A glutamate on one strand of the target, a bacterial YgiT-type zinc finger protein, sits amid a cluster of polar contacts from a 94-residue minibinder. Every structure and binding outcome here is computed, and none has been measured.

Target sequence: MTDPQEILVEKQVTYTLHVNEQVFVIQNVPARINEETGEQFFSPATVERLQQIILTEQEPDHFTEVPVYNYAA

Starting binder: SFIKLKQARLTIRDKESGDEQSAIITAYENSDGSFLYTLDYLDENGDVIASELLISKRKYSLREVIKKFAAFLKLTVVVESNGNDDEFTVTIVN

Backbone model:
Amino acid sequence: MTDPQEILVEKQVTYTLHVNEQVFVIQNVPARINEETGEQFFSPATVERLQQIILTEQEPDHFTEVPVYNYAA
Amino acid sequence: SFIKLKQARLTIRDKESGDEQSAIITAYENSDGSFLYTLDYLDENGDVIASELLISKRKYSLREVIKKFAAFLKLTVVVESNGNDDEFTVTIVN
């Protein structure tokens, strides 16, 4: 049994990337999501824009604070 | 941080036009246990000209990922591989 037509819903997602030792949070990224599996597909245009943001280190809209904990505390 | 799991070269053929497109499909595992799959289209010099990305919690074979990208693109494909699954021919049949 095959499913040649996945049921995909277009949504905007927040994508968090760890590249080397840097963390990027990119909001409002267009994605097509299979809500049965939770799988996310990103088109070539979206991937290109994500790469441009990361490689050019585009000026961020804002910075956010992230709590960091030591497990052995 | 991503760990590369598997990679294969693709030759994508359009049966109707006869056009061919080289690509590389790669599977990565993220530190959170999820998987990333990239399909990188290549130009004649072997440079990446466009990419597609799939993020999933499920571990797929590269053959399965090829079919998932094809379904996403609404393409019907025939997938043939060499014996080691490091080279695939993907024929678009409509």

That glutamate is the target's E39, met at the start by binder residues S56, Y60 and K68. The binder's fourth strand pairs with the target's backbone at Q40 and F42, while its first helix lies over target residues E6, L8, R32 and F41. Each variant makes one change to the working design, the best binder so far, and is compared with it.

## Variant 1

What does L54F do on the binder's fourth strand?

Prediction: It is expected to help, and joins the working design. Leucine and phenylalanine both rest against the target's F41, but a ring may fit that aromatic neighbour better. Binder L53 also gains contact with target V47.

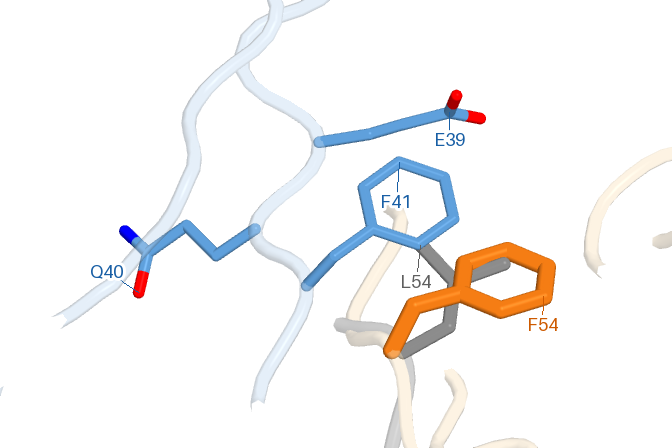
L54F beside target E39, Q40 and F41, with the old side chain gray, the new one orange and target residues blue. The close-ups each come from a single predicted structure, whose polar contacts are dashed; only those that persist from model to model count as bonds in the text.

## Variant 2

How does F69I fare in the binder's first helix?

Prediction: Binding is predicted to diminish sharply. F69 has no consistent contact with the target, yet with isoleucine the model cannot place the binder reliably. Contacts do not explain this; the ring may support the binder's own fold.

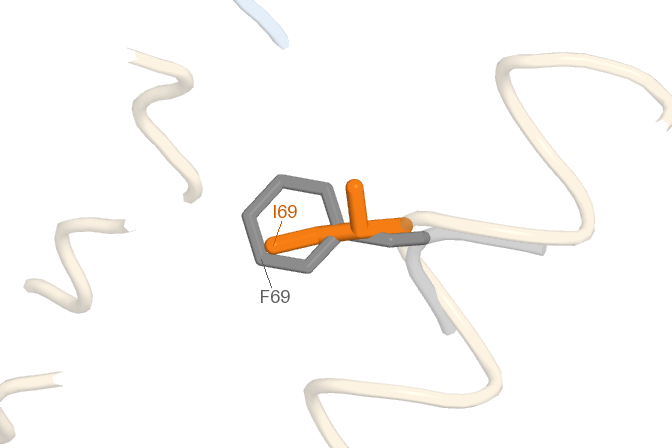
F69I, with no target residue near enough to be drawn.

## Variant 3

What follows from Y60W, in a binder loop?

Prediction: The variant is far less likely to bind, by the model. Tyrosine lies against target E39 and hydrogen-bonds to it, whereas tryptophan yields no dependable complex. The larger ring probably cannot present a donor in the same place.

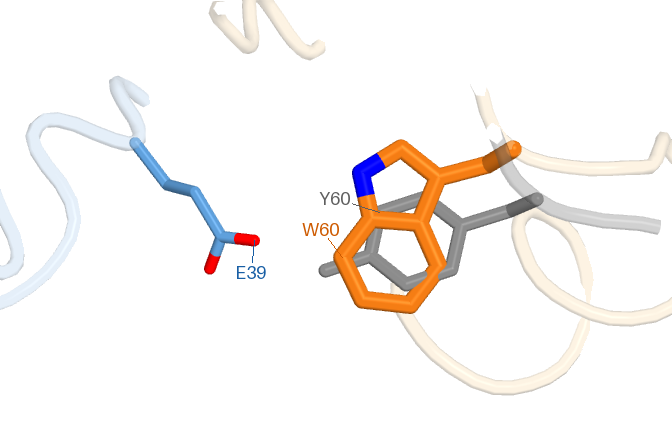
Y60W beside target E39.

## Variant 4

What is the effect of A71S, in the first helix?

Prediction: Expected binding is essentially unchanged, so alanine stays. Both small side chains only graze target P4 and E6, and the added hydroxyl finds no steady partner there.

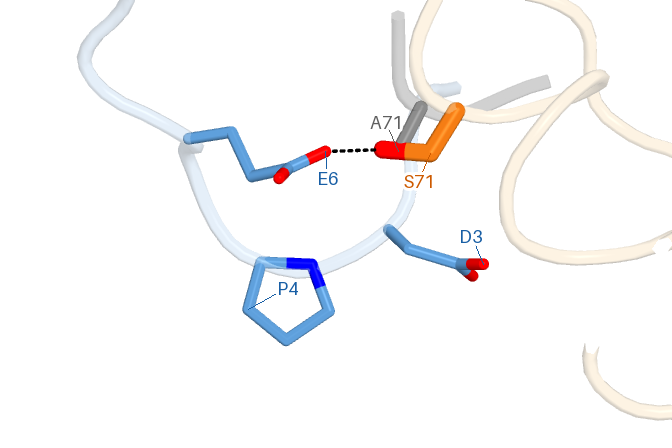
A71S near target D3, P4 and E6.

## Variant 5

And A71I, at the same position?

Prediction: This is expected to hurt. Isoleucine presses on target E6, which alanine only brushes, and binder F54 gains contact with target E39. The extra contact brings no benefit, perhaps because a bulky, greasy group suits an acidic neighbour poorly.

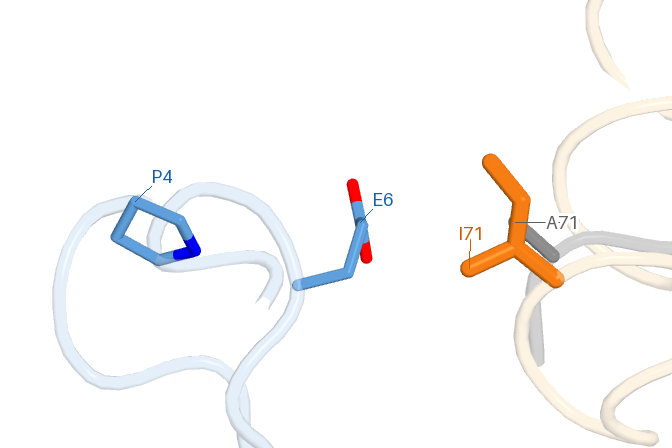
A71I near target P4 and E6.

## Variant 6

What happens when Y60F removes the binder tyrosine's hydroxyl?

Prediction: The change is predicted to diminish binding greatly, leaving no trustworthy arrangement of the complex. Phenylalanine keeps the ring but cannot hydrogen-bond to target E39, which suggests that this bond is central to tyrosine's role.

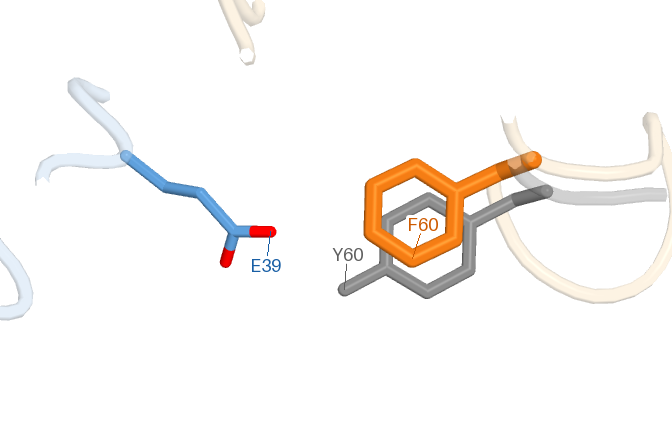
Y60F beside target E39.

## Variant 7

How does I55Y play out on the fourth strand?

Prediction: By the model, this variant is less likely to bind. The backbone hydrogen bond to target Q40 survives, but the side chain trades contact with target F42 for contact with Q40. Binder F54 also picks up target E39. Losing the nonpolar fit against F42 is the likely cost.

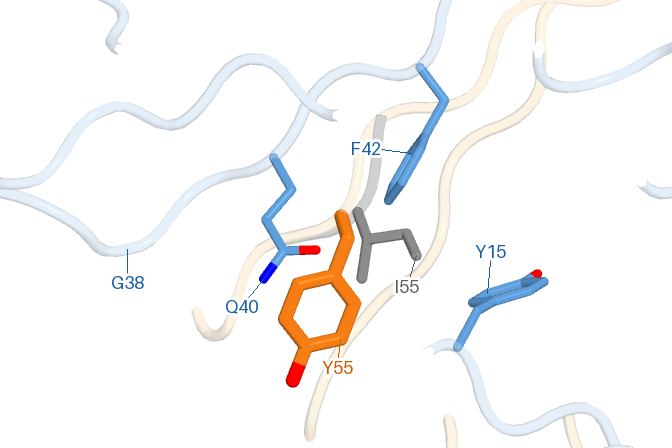
I55Y among target Y15, G38, Q40 and F42.

## Variant 8

What does K68M do in the first helix?

Prediction: It is expected to hurt badly. Lysine forms salt bridges with target E6 and E39; with methionine, the binder's placement becomes uncertain. Methionine is similarly long but neutral, so the positive charge seems to be what this acidic patch needs.

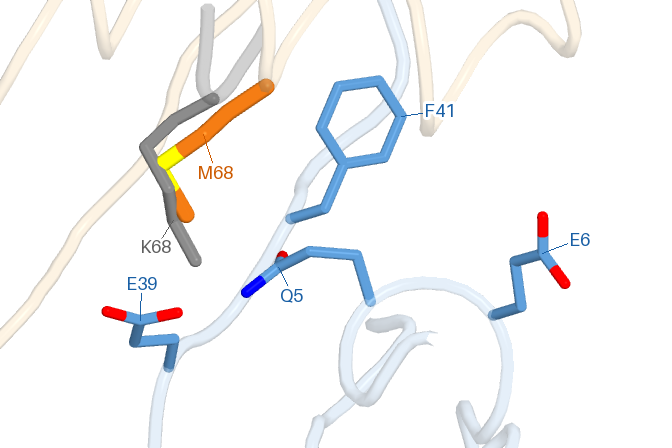
K68M among target Q5, E6, E39 and F41.

## Variant 9

How does S51V fare on the fourth strand?

Prediction: The variant is about as likely to bind as the working design, by the model, and is not kept. Serine skims target S43, P44 and V47, while valine settles against V47. That small nonpolar contact apparently adds little.

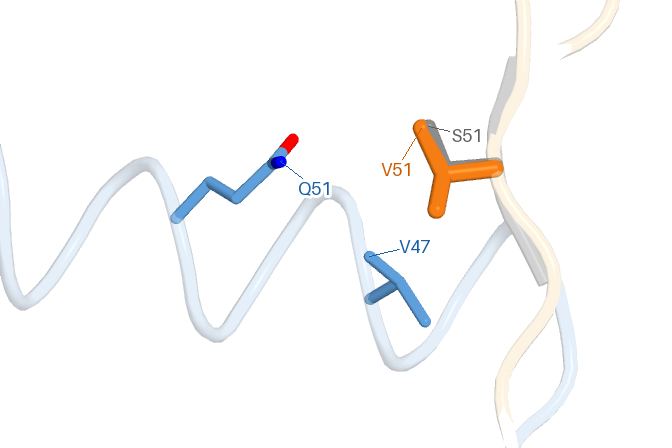
S51V near target V47 and Q51.

## Variant 10

What comes of I55Q, which puts an amide on the fourth strand?

Prediction: Binding is predicted to diminish. Glutamine preserves the backbone bond to target Q40 but gives up isoleucine's contact with target F42. As with tyrosine, strand pairing does not appear to make up for that loss.

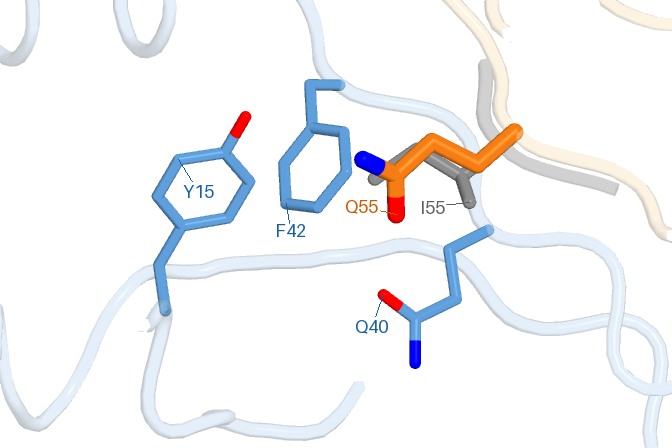
I55Q among target Y15, Q40 and F42.

## Variant 11

What is the result of F72L, in the first helix?

Prediction: It is expected to make little difference, and is left out. Leucine retains phenylalanine's contacts with target R32 and F41 but loses L8. Elsewhere, target V47 meets binder S51 instead of L53, and binder F54 reaches target E39. The ring at position 72 seems dispensable.

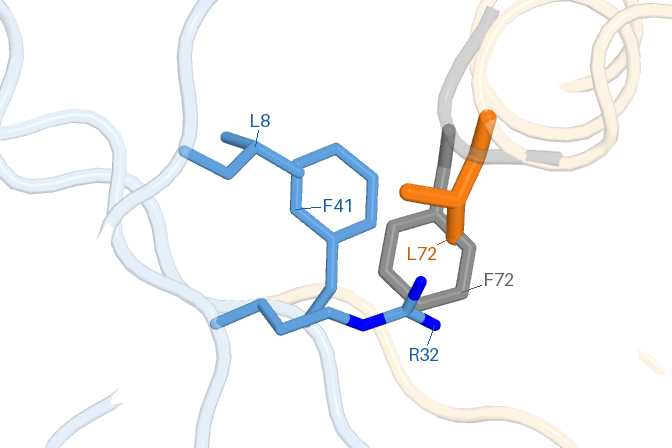
F72L near target L8, R32 and F41.

## Variant 12

How does the binder respond to F54N on its fourth strand?

Prediction: It becomes much less likely to bind, by the model, with no convincing placement on the target. Phenylalanine covers target F41, and a small, polar asparagine presumably cannot supply the nonpolar surface that either it or leucine offers.

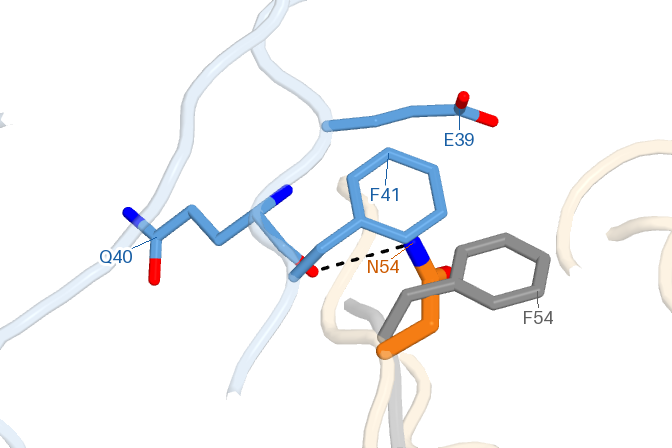
F54N beside target E39, Q40 and F41.

## Variant 13

What does Y60H do in the binder loop?

Prediction: The change is expected to hurt. Histidine still hydrogen-bonds to target E39 but no longer lies against it. Binder F2 gains target L17, binder F54 gains E39, and binder S51 replaces L53 against target V47. Keeping the bond may explain why the predicted loss is milder than with phenylalanine or tryptophan.

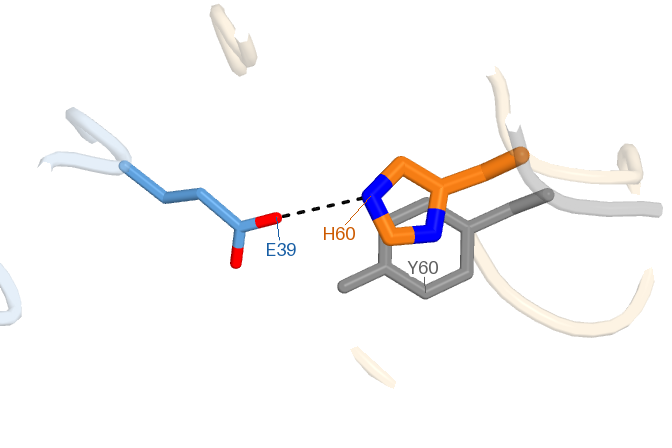
Y60H beside target E39.

## Variant 14

What happens when I55E puts a charge on the fourth strand?

Prediction: This is predicted to diminish binding. Glutamate keeps the backbone bond to target Q40, and both touches and hydrogen-bonds to target Y15. However, it loses target F42, as tyrosine and glutamine do, so that nonpolar contact seems worth more than the new bond.

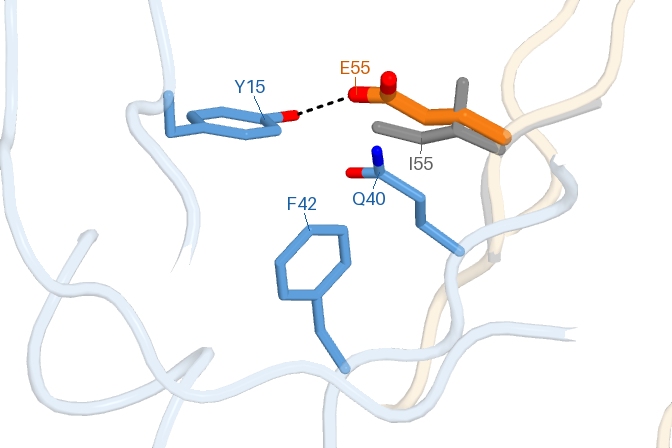
I55E among target Y15, Q40 and F42.

## Variant 15

How does S56Q, also on the fourth strand, turn out?

Prediction: It is expected to hurt severely, and no reliable complex emerges. Serine sits close against target E39 and hydrogen-bonds to it. Glutamine can donate such bonds too, but is probably too long for this spot.

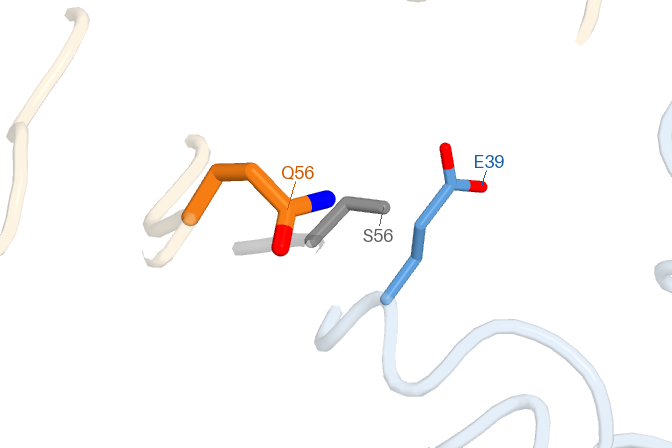
S56Q beside target E39.

## Variant 16

What does L53W do on the same strand?

Prediction: It is predicted to boost binding, and enters the working design alongside L54F. Leucine touches target F42 and V47; tryptophan keeps both and extends to Y15, L50 and Q51, with the backbone bond to F42 intact. Its broad ring appears to fill a largely nonpolar patch between the target's strands and helix.

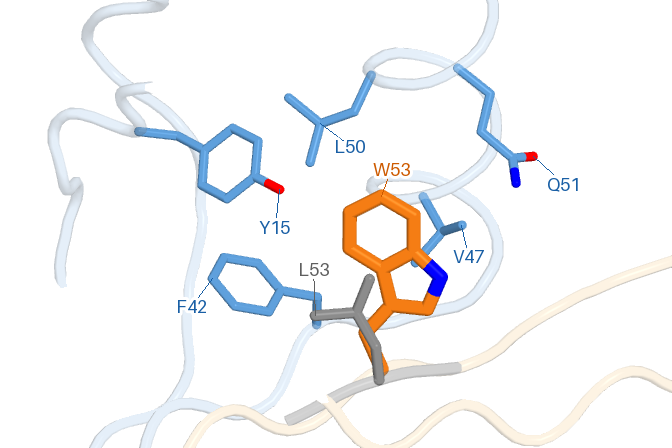
L53W among target Y15, F42, V47, L50 and Q51.

## Variant 17

What follows from F54R, next door on the binder?

Prediction: By the model, the variant is far less likely to bind, and its position on the target is unresolved. Although the target's acidic E6 and E39 are nearby, phenylalanine's partner is F41. Like asparagine, arginine is probably too polar to serve that ring.

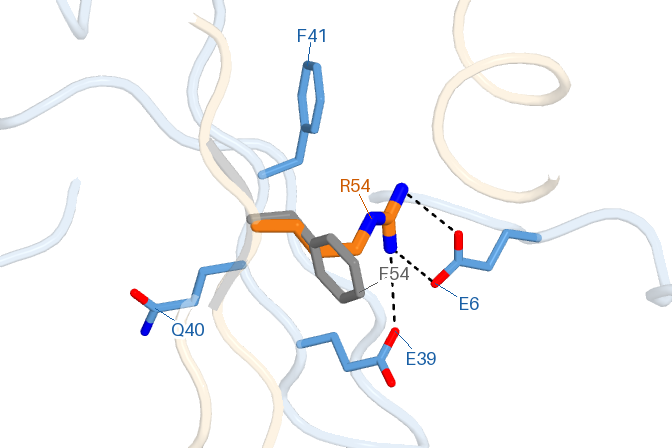
F54R near target E6, E39, Q40 and F41.

## Variant 18

How does F72A fare in the first helix?

Prediction: It is expected to help, and is kept. Alanine gives up phenylalanine's packing against target L8 and R32, still touches F41, and forms a backbone hydrogen bond to R32. Binder F2 gains target L17, and binder A71 gains target E6. Removing bulk may let the helix settle closer, which leucine may be too large to allow.

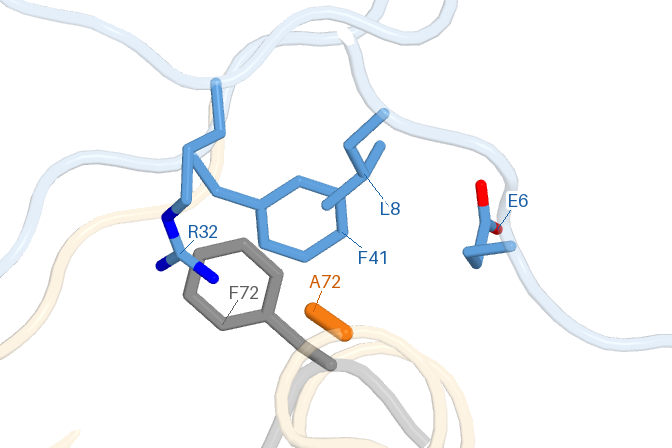
F72A near target E6, L8, R32 and F41.

## What the target wants

The best design overall combines L53W/L54F/F72A. It is predicted to bind far better than the starting binder, and its interface is modelled with confidence.

Final binder: SFIKLKQARLTIRDKESGDEQSAIITAYENSDGSFLYTLDYLDENGDVIASEWFISKRKYSLREVIKKFAAALKLTVVVESNGNDDEFTVTIVN

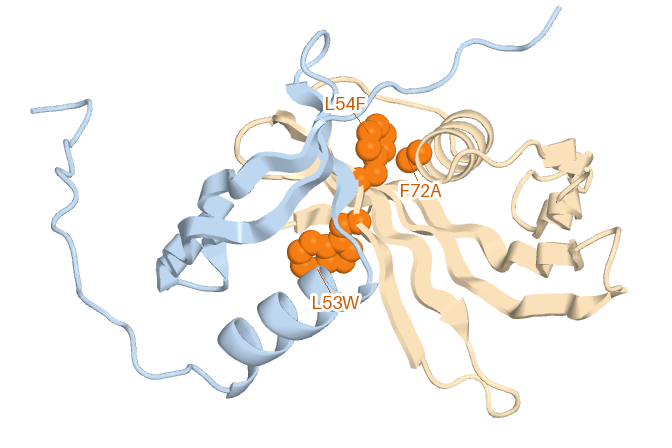
The final complex, with the target pale blue, the binder pale orange and the side chains that differ from the start as orange spheres.

The predictions favor a binder strand paired with the target's backbone at Q40 and F42 and lined with nonpolar side chains. Binder position 53 suits tryptophan, spanning the target from Y15 and F42 to V47, L50 and Q51. Position 54 suits phenylalanine against target F41, and position 55 isoleucine against target F42.

Around target E39, they favor precise polar partners on the binder: a short serine at 56, tyrosine's ring and hydroxyl at 60, and a positive lysine at 68 that also reaches target E6. The binder's helix does best with small residues at 71 and 72, and with F69, which in the final design also touches target F41.

The predictions argue against polar or charged replacements at binder positions 54 and 55, a longer side chain at 56, replacing Y60 or F69, neutralizing K68, and adding bulk at 71.